# Designing a minibinder for a probable chorismate pyruvate-lyase

The target was a probable chorismate pyruvate-lyase from Betaproteobacteria.

Target sequence: MRNLNRKAGAPDAGGWQARLDPAMGGYRPWLAETGSLTARIQRACPREAPFAVRLLNQGHGRPCADEYPVLPLRAARLVQVREVLLQSGSRPVVFAHTVALERGRRLLERAGGRSLGGLLFSDPLVLAGPHHYRCLNARDRLYRHALPWCGDTAPRRLWARRALFQRGRGLLLVTEVFLPAILDLNQP

Starting binder: MDALEAIAQNMEEYAKRTGKSIKEAAKEGLPFFRILKSLGFFPGATPEELEELERRFRELASQ

A model of the two together, with the target as the first chain:
Amino acid sequence: MRNLNRKAGAPDAGGWQARLDPAMGGYRPWLAETGSLTARIQRACPREAPFAVRLLNQGHGRPCADEYPVLPLRAARLVQVREVLLQSGSRPVVFAHTVALERGRRLLERAGGRSLGGLLFSDPLVLAGPHHYRCLNARDRLYRHALPWCGDTAPRRLWARRALFQRGRGLLLVTEVFLPAILDLNQP
Amino acid sequence: MDALEAIAQNMEEYAKRTGKSIKEAAKEGLPFFRILKSLGFFPGATPEELEELERRFRELASQ
Repeated sequence: MRNLNRKAGAPDAGGWQARLDPAMGGYRPWLAETGSLTARIQRACPREAPFAVRLLNQGHGRPCADEYPVLPLRAARLVQVREVLLQSGSRPVVFAHTVALERGRRLLERAGGRSLGGLLFSDPLVLAGPHHYRCLNARDRLYRHALPWCGDTAPRRLWARRALFQRGRGLLLVTEVFLPAILDLNQP
Repeated sequence: MDALEAIAQNMEEYAKRTGKSIKEAAKEGLPFFRILKSLGFFPGATPEELEELERRFRELASQ
């Protein structure tokens, strides 16, 4: 007999969970966004603190340890890494980390100073995979990279989501780490 | 079977926004689905559900 229910709730190959979690609290509406997260943040920003994107870095790099198991790493030794902040005015609300394989680097180059998530959502040729979720802690590299942007709060945990995207032969793994300031934005 | 319904919706939406037929959308989506499956992006799905989804993709791609 096959064990039809054994894999329910199991983590993905990189240890991220498939299901939304009650512990997400006020982050849950943001983590659960199935449309454009960028557009949702834009609508939630007050007029005096409009949506902005801040490019932190973009170039060759290595995936994080928990990204290797969910990337089809082939002959490519180095990948393109892009990190940005999505902001309300000058307040960061999301730290985004993208790994792009093969021709996916061309999408990073085309994004420039814009939101990659917005570009991917508006591109009709993009296929999106499911989001998976993780409550990051100090052992996670992306927690440590996101922590400086949390202001004075210094939270012990940060919720994140990620999904794999395909456009042609380009593959991108987009991870969004939700920062405490997002809880101050209105939900439309 | 929610996963099967989700795949049908995703392909219809992709075909609509690109102007492609359901057949062409399925042909493009099948390799991506296989990548996601092999990398464990459907951890809540049973092997039988994944096989059914893949079979549906193949059928649509072959019409």

All structures and outcomes described here were predicted by computation and judged at the binding interface; none was measured.

## Helix 1 and the loop after helix 2

The first design made the change Tyr14Leu in the binder's helix 1, where the tyrosine lay against the target's Leu125 and Leu127. It left the predicted hold far looser than that of the starting binder. No reliable placement on the target emerged, so the new contacts were unknown, although a broad ring may cover those two leucines better.

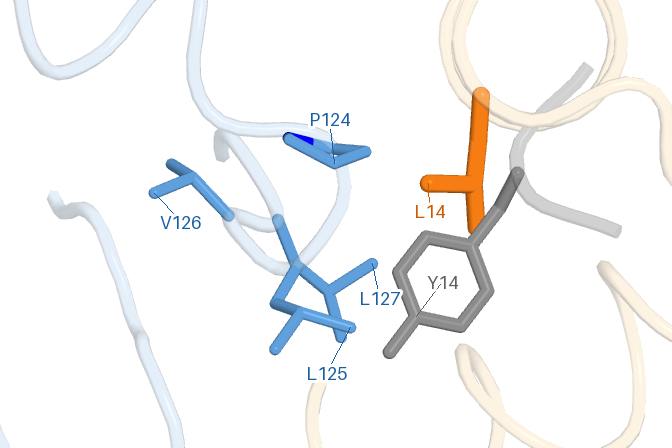
Tyr14Leu near target residues Pro124 to Leu127, with the old side chain gray, the new one orange and the target's residues blue. Each close-up shows one of several predicted models, with close polar atoms joined by dashes; the text counts only contacts that most of the models share.

Phe41Trp altered a binder loop residue that touched the target's Val70, Pro130, His132 and Leu164 and hydrogen-bonded through its backbone to His132. The predicted effect on binding was positive, and this design became the current lead. Tryptophan kept those contacts and added the target's Arg162, Ala163 and Leu173, probably because its larger ring filled the site more completely. The binder also shifted, and its Asn10 gained a hydrogen bond to the backbone of the target's Ala128.

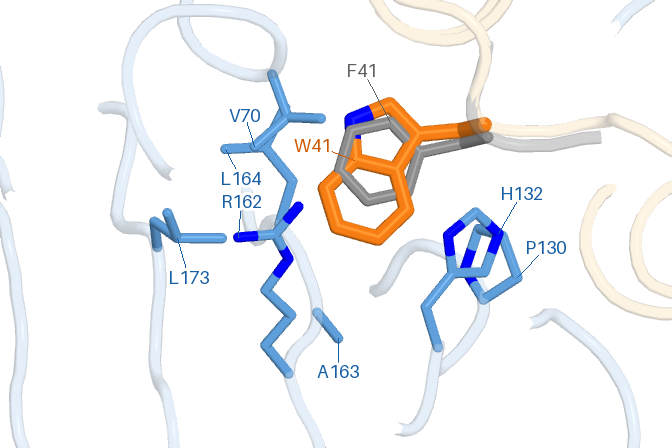
Phe41Trp among the target's Val70, Pro130, His132, Arg162, Ala163, Leu164 and Leu173.

## Contacts along helices 1 and 2

Leu39Trp replaced a helix 2 leucine that rested on the target's Val70, Leu71 and Pro72. Its computed affinity came out far behind the current lead. The new ring kept Val70 but turned to the target's His132 and Leu164, both already used by binder Trp41, and the binder moved. A second large, rigid ring may have crowded that site.

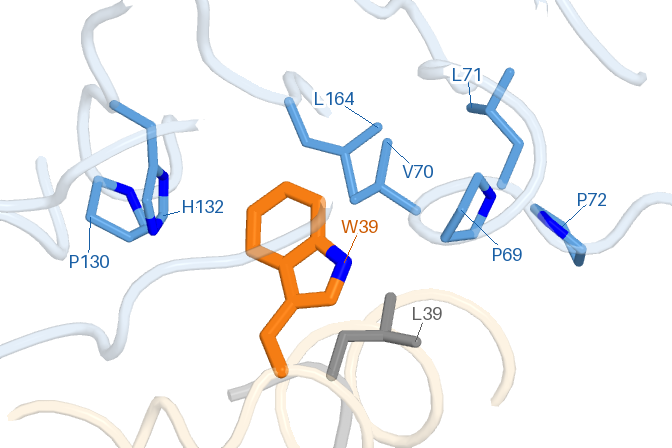
Leu39Trp beside the target's Pro69 to Pro72, His132 and Leu164.

The next design combined Arg17Asn/Gly40Leu. Binder Arg17 had touched the target's Pro124 and hydrogen-bonded to the backbone of Pro124 and Val126, while Gly40 only grazed the target's Lys7 and His132. Predicted binding was weaker. Asparagine still touched Pro124 but made neither hydrogen bond, presumably for lack of reach, and leucine met the target's Ala13. Either change could have been responsible, since replacing a loop glycine can also strain the backbone.

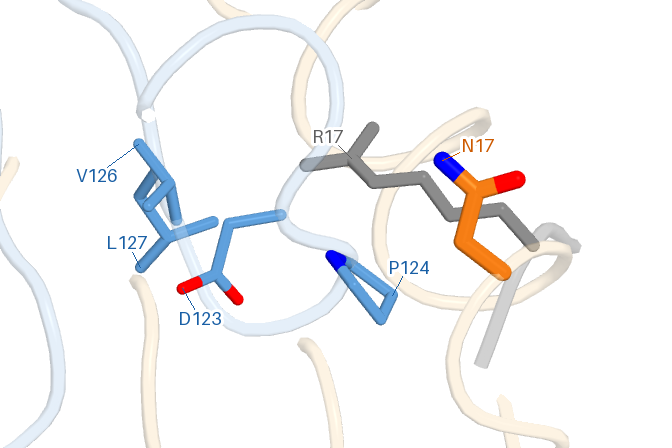
Arg17Asn near the target's Asp123, Pro124, Val126 and Leu127.

Tyr14Val returned to the binder tyrosine covering the target's Leu125 and Leu127. Modelled binding suffered. Valine reached only Leu127, and binder Asn10 lost its hydrogen bond. Together with the leucine result, this suggested that hydrophobicity alone could not replace the ring's breadth.

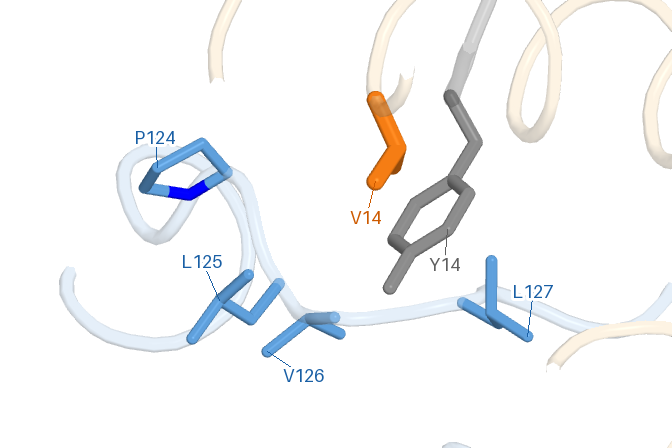
Tyr14Val beside target residues Pro124 to Leu127.

Arg17Gln/Phe32Leu changed the same arginine and a helix 2 phenylalanine, which spanned the target's Leu127 to Gly129, Leu164 to Gln166, and Leu171. The pair was predicted to make the binder far less potent at binding. Glutamine lost the backbone hydrogen bonds and merely brushed the target's Phe121, while leucine retained only Leu127 and Gln166. The binder shifted, and its Trp41 lost some packing. Two anchors had apparently been weakened, though their shares could not be separated.

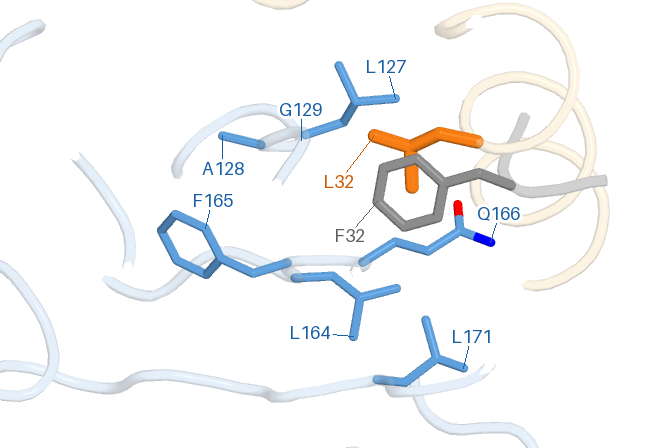
Phe32Leu among the target's Leu127 to Gly129, Leu164 to Gln166, and Leu171.

Asn10Arg replaced the helix 1 residue that hydrogen-bonded to the backbone of the target's Ala128. It left the predicted hold about as it was, and the current lead stayed. Arginine made only faint contact with Ala128, so that bond probably contributed little; water competes readily for exposed hydrogen bonds.

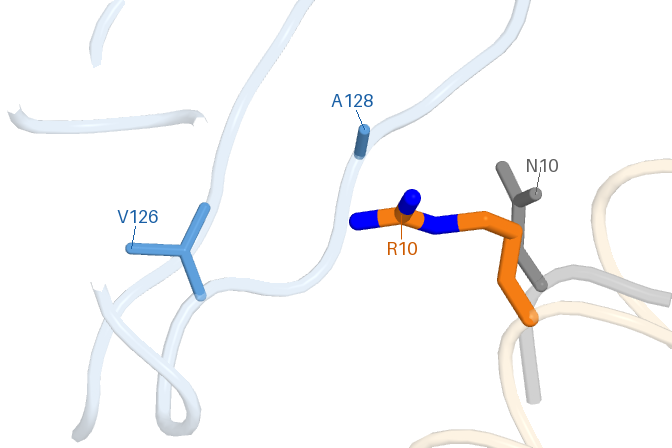
Asn10Arg near the target's Val126 and Ala128.

## Helix 2 and its surroundings

Ile35Asp changed a binder residue in light contact with the target's Pro72, Leu164, Gln166 and Leu171. The computed effect was strongly negative. Aspartate kept only a slight contact with Gln166, and the binder moved. A charge was likely costly beside this mostly nonpolar surface, and aspartate also supports helices poorly.

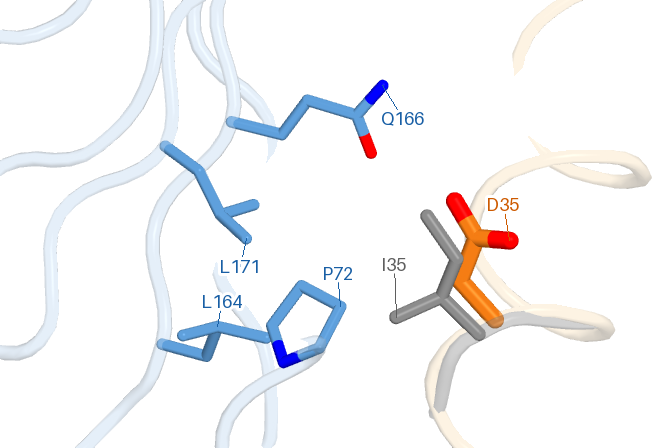
Ile35Asp facing the target's Pro72, Leu164, Gln166 and Leu171.

Leu39Gly removed the binder side chain lying on the target's Val70, Leu71 and Pro72. Its predicted affinity came out ahead, making it the current lead, with Trp41 retained. Glycine formed a backbone-to-backbone hydrogen bond with the target's Ala13. As the binder resettled, the backbone of its Glu28 bonded to the target's Gln166 and its Ile35 packed against the target's Leu171, while its Asn10 lost the bond to Ala128. Leucine may have kept the helix from seating this way.

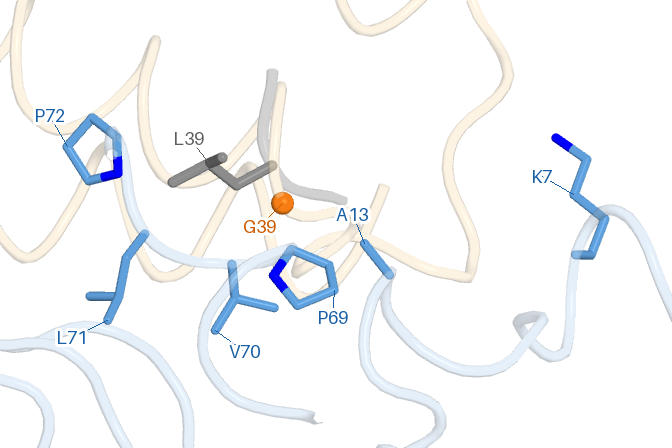
Leu39Gly near the target's Lys7, Ala13 and Pro69 to Pro72.

## The edges of the interface and helix 3

In Thr46Ile/Glu49Lys, the binder's loop threonine had no consistent target contact, while its helix 3 glutamate formed a salt bridge with the target's Lys7. Binding was predicted to be far weaker. Neither new residue made a lasting contact, and the binder shifted, losing the hydrogen bonds of its Arg17 and the contact of its Tyr14 with the target's Leu127. Repulsion between the lysines was one possible cause, and a disturbed binder loop another.

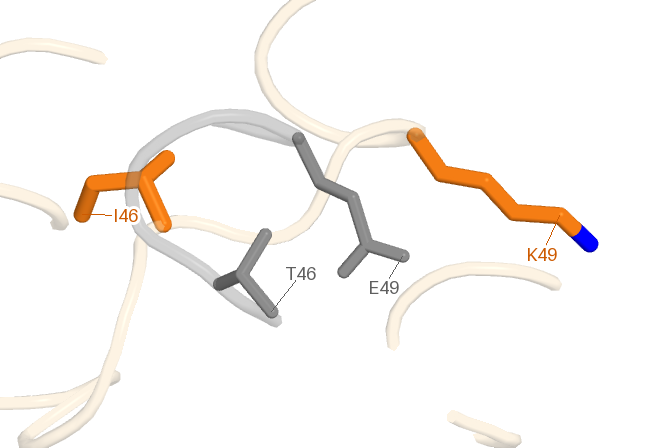
Thr46Ile/Glu49Lys, with the old binder overlaid on the new pose and no target residue close enough to draw.

Pro31Leu/Glu49Leu replaced the same glutamate and a helix 2 proline that skimmed the target's Gln166. Modelled binding was essentially unaffected, and neither change was kept. Binder Leu31 skimmed Gln166 too, and Leu49 had no regular partner. The salt bridge therefore seemed dispensable, and its loss alone was unlikely to explain the previous design.

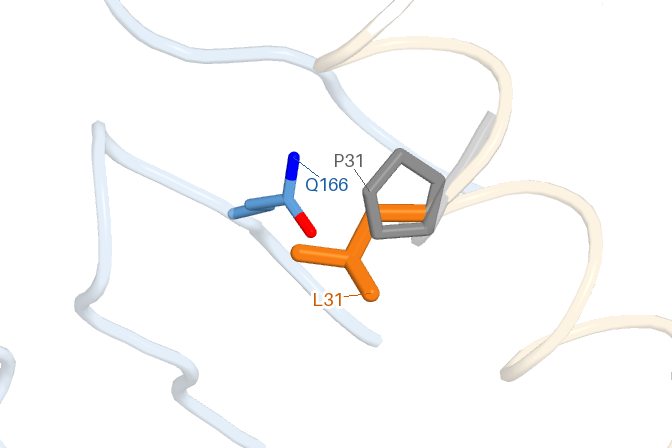
Pro31Leu beside the target's Gln166.

## The aromatic residues around the target's Leu127

Tyr14Arg/Phe32Ile replaced the binder ring on the target's Leu125 and Leu127 and the ring bridging the target's Leu127 to Gly129 and its Leu164 strand. The pair was expected to make the binder far less potent at binding, and no dependable pose was found. Neither change could be blamed alone, but a charged chain and a smaller branched one were plausibly poor substitutes for flat rings.

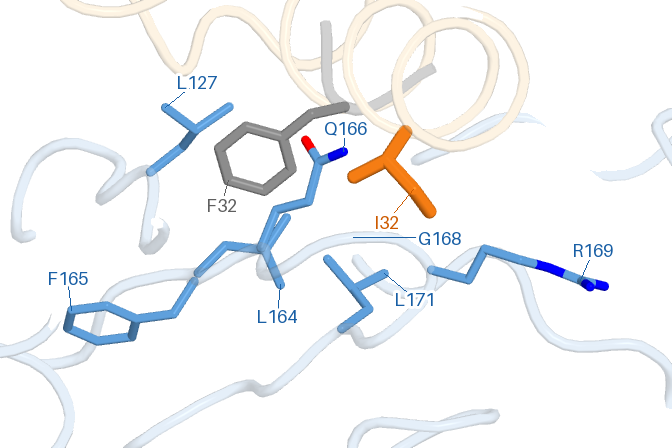
Phe32Ile near the target's Leu127, Leu164 to Gln166, and Leu171.

## Binder position 39 and the start of helix 1

Gly39Arg replaced the glycine whose backbone bonded to the target's Ala13. The predicted hold remained about the same, so glycine stayed. Arginine lay along the target's Val70, Leu71 and Pro72 and hydrogen-bonded to the Leu71 backbone, while binder Trp41 gained a bond to the Val70 backbone. Its flexibility may have let it fit where leucine and tryptophan did less well, but the extra contacts brought no net gain.

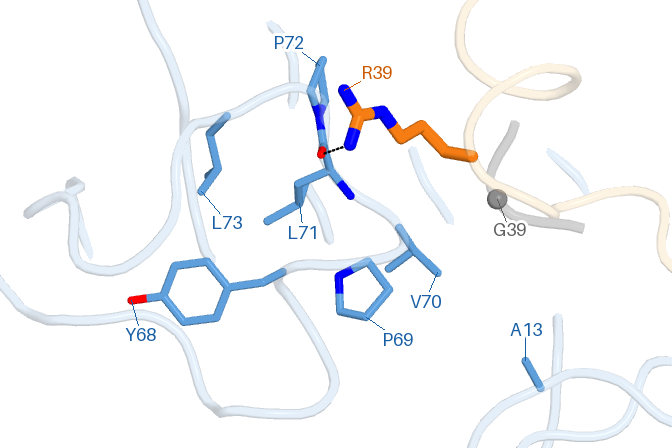
Gly39Arg beside the target's Ala13 and Tyr68 to Leu73.

Ala3Pro/Ile7Phe changed two residues early in the binder's helix 1, neither in steady contact with the target. The predicted effect was positive, and the design became the current lead. Proline just reached the target's Pro130 and phenylalanine its Ala128. Such faint contacts did not explain the gain, and neither change was tested alone.

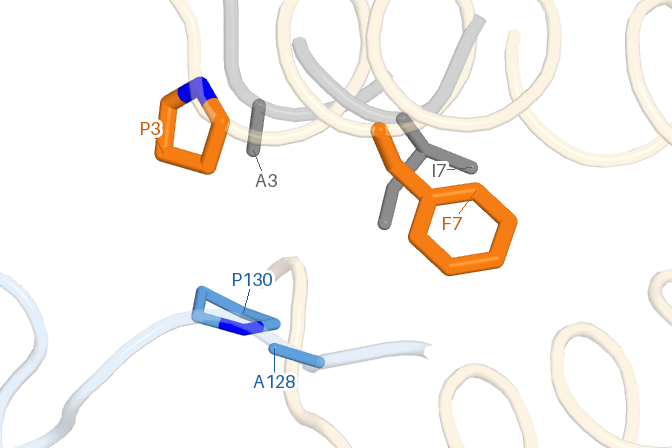
Ala3Pro/Ile7Phe near the target's Ala128 and Pro130.

Gly39Arg was then tried on this lead, where the glycine only grazed the target's Pro69 and Val70. Its computed affinity came out even, and glycine was kept. Arginine touched the target's Val70 and Leu71, and the hydrogen bonds to their backbones from binder Trp41 and Arg39 reappeared. The cost of immobilizing a long side chain may have offset them.

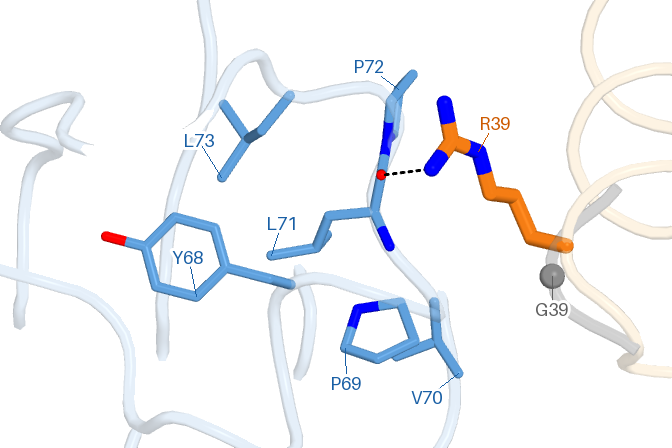
Gly39Arg alongside target residues Tyr68 to Leu73.

## The complete interface

The best design carried Ala3Pro/Ile7Phe/Leu39Gly/Phe41Trp. It was predicted to bind far better than the starting binder, with a confidently modelled interface.

Final binder: MDPLEAFAQNMEEYAKRTGKSIKEAAKEGLPFFRILKSGGWFPGATPEELEELERRFRELASQ

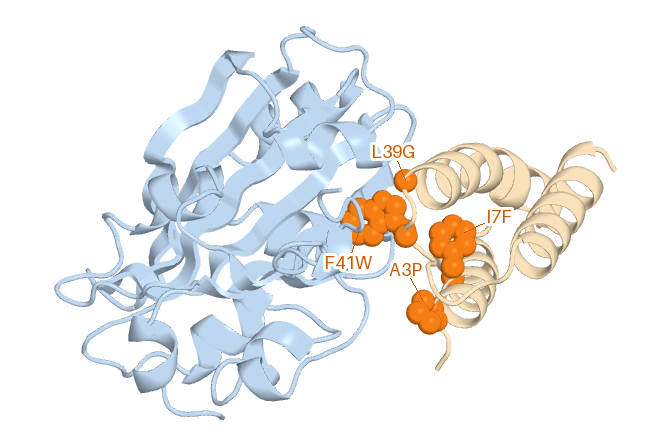
The whole final complex, with the target pale blue, the binder pale orange and the side chains that differ from the start as orange spheres.

The predictions favored three aromatic anchors on the binder: Trp41 in the site lined by the target's Val70, Pro130, His132 and Arg162 to Leu164; Phe32 between the target's Leu127 loop and Leu164 strand; and Tyr14 over the target's Leu125 and Leu127. Nonpolar binder residues Ile35 and Leu36 filled in beside them, and Arg17 supplied long-reaching hydrogen bond donors for the target's loop backbone. The evidence for Phe32 and Arg17 came only from paired changes.

At binder position 39, the predictions favored glycine or flexible arginine, and they preferred Pro3 and Phe7 as a pair. They argued against small aliphatic residues at binder position 14, aspartate at 35, tryptophan at 39 and the Thr46Ile/Glu49Lys combination, while the peripheral polar contacts of binder Asn10 and Glu49 appeared optional.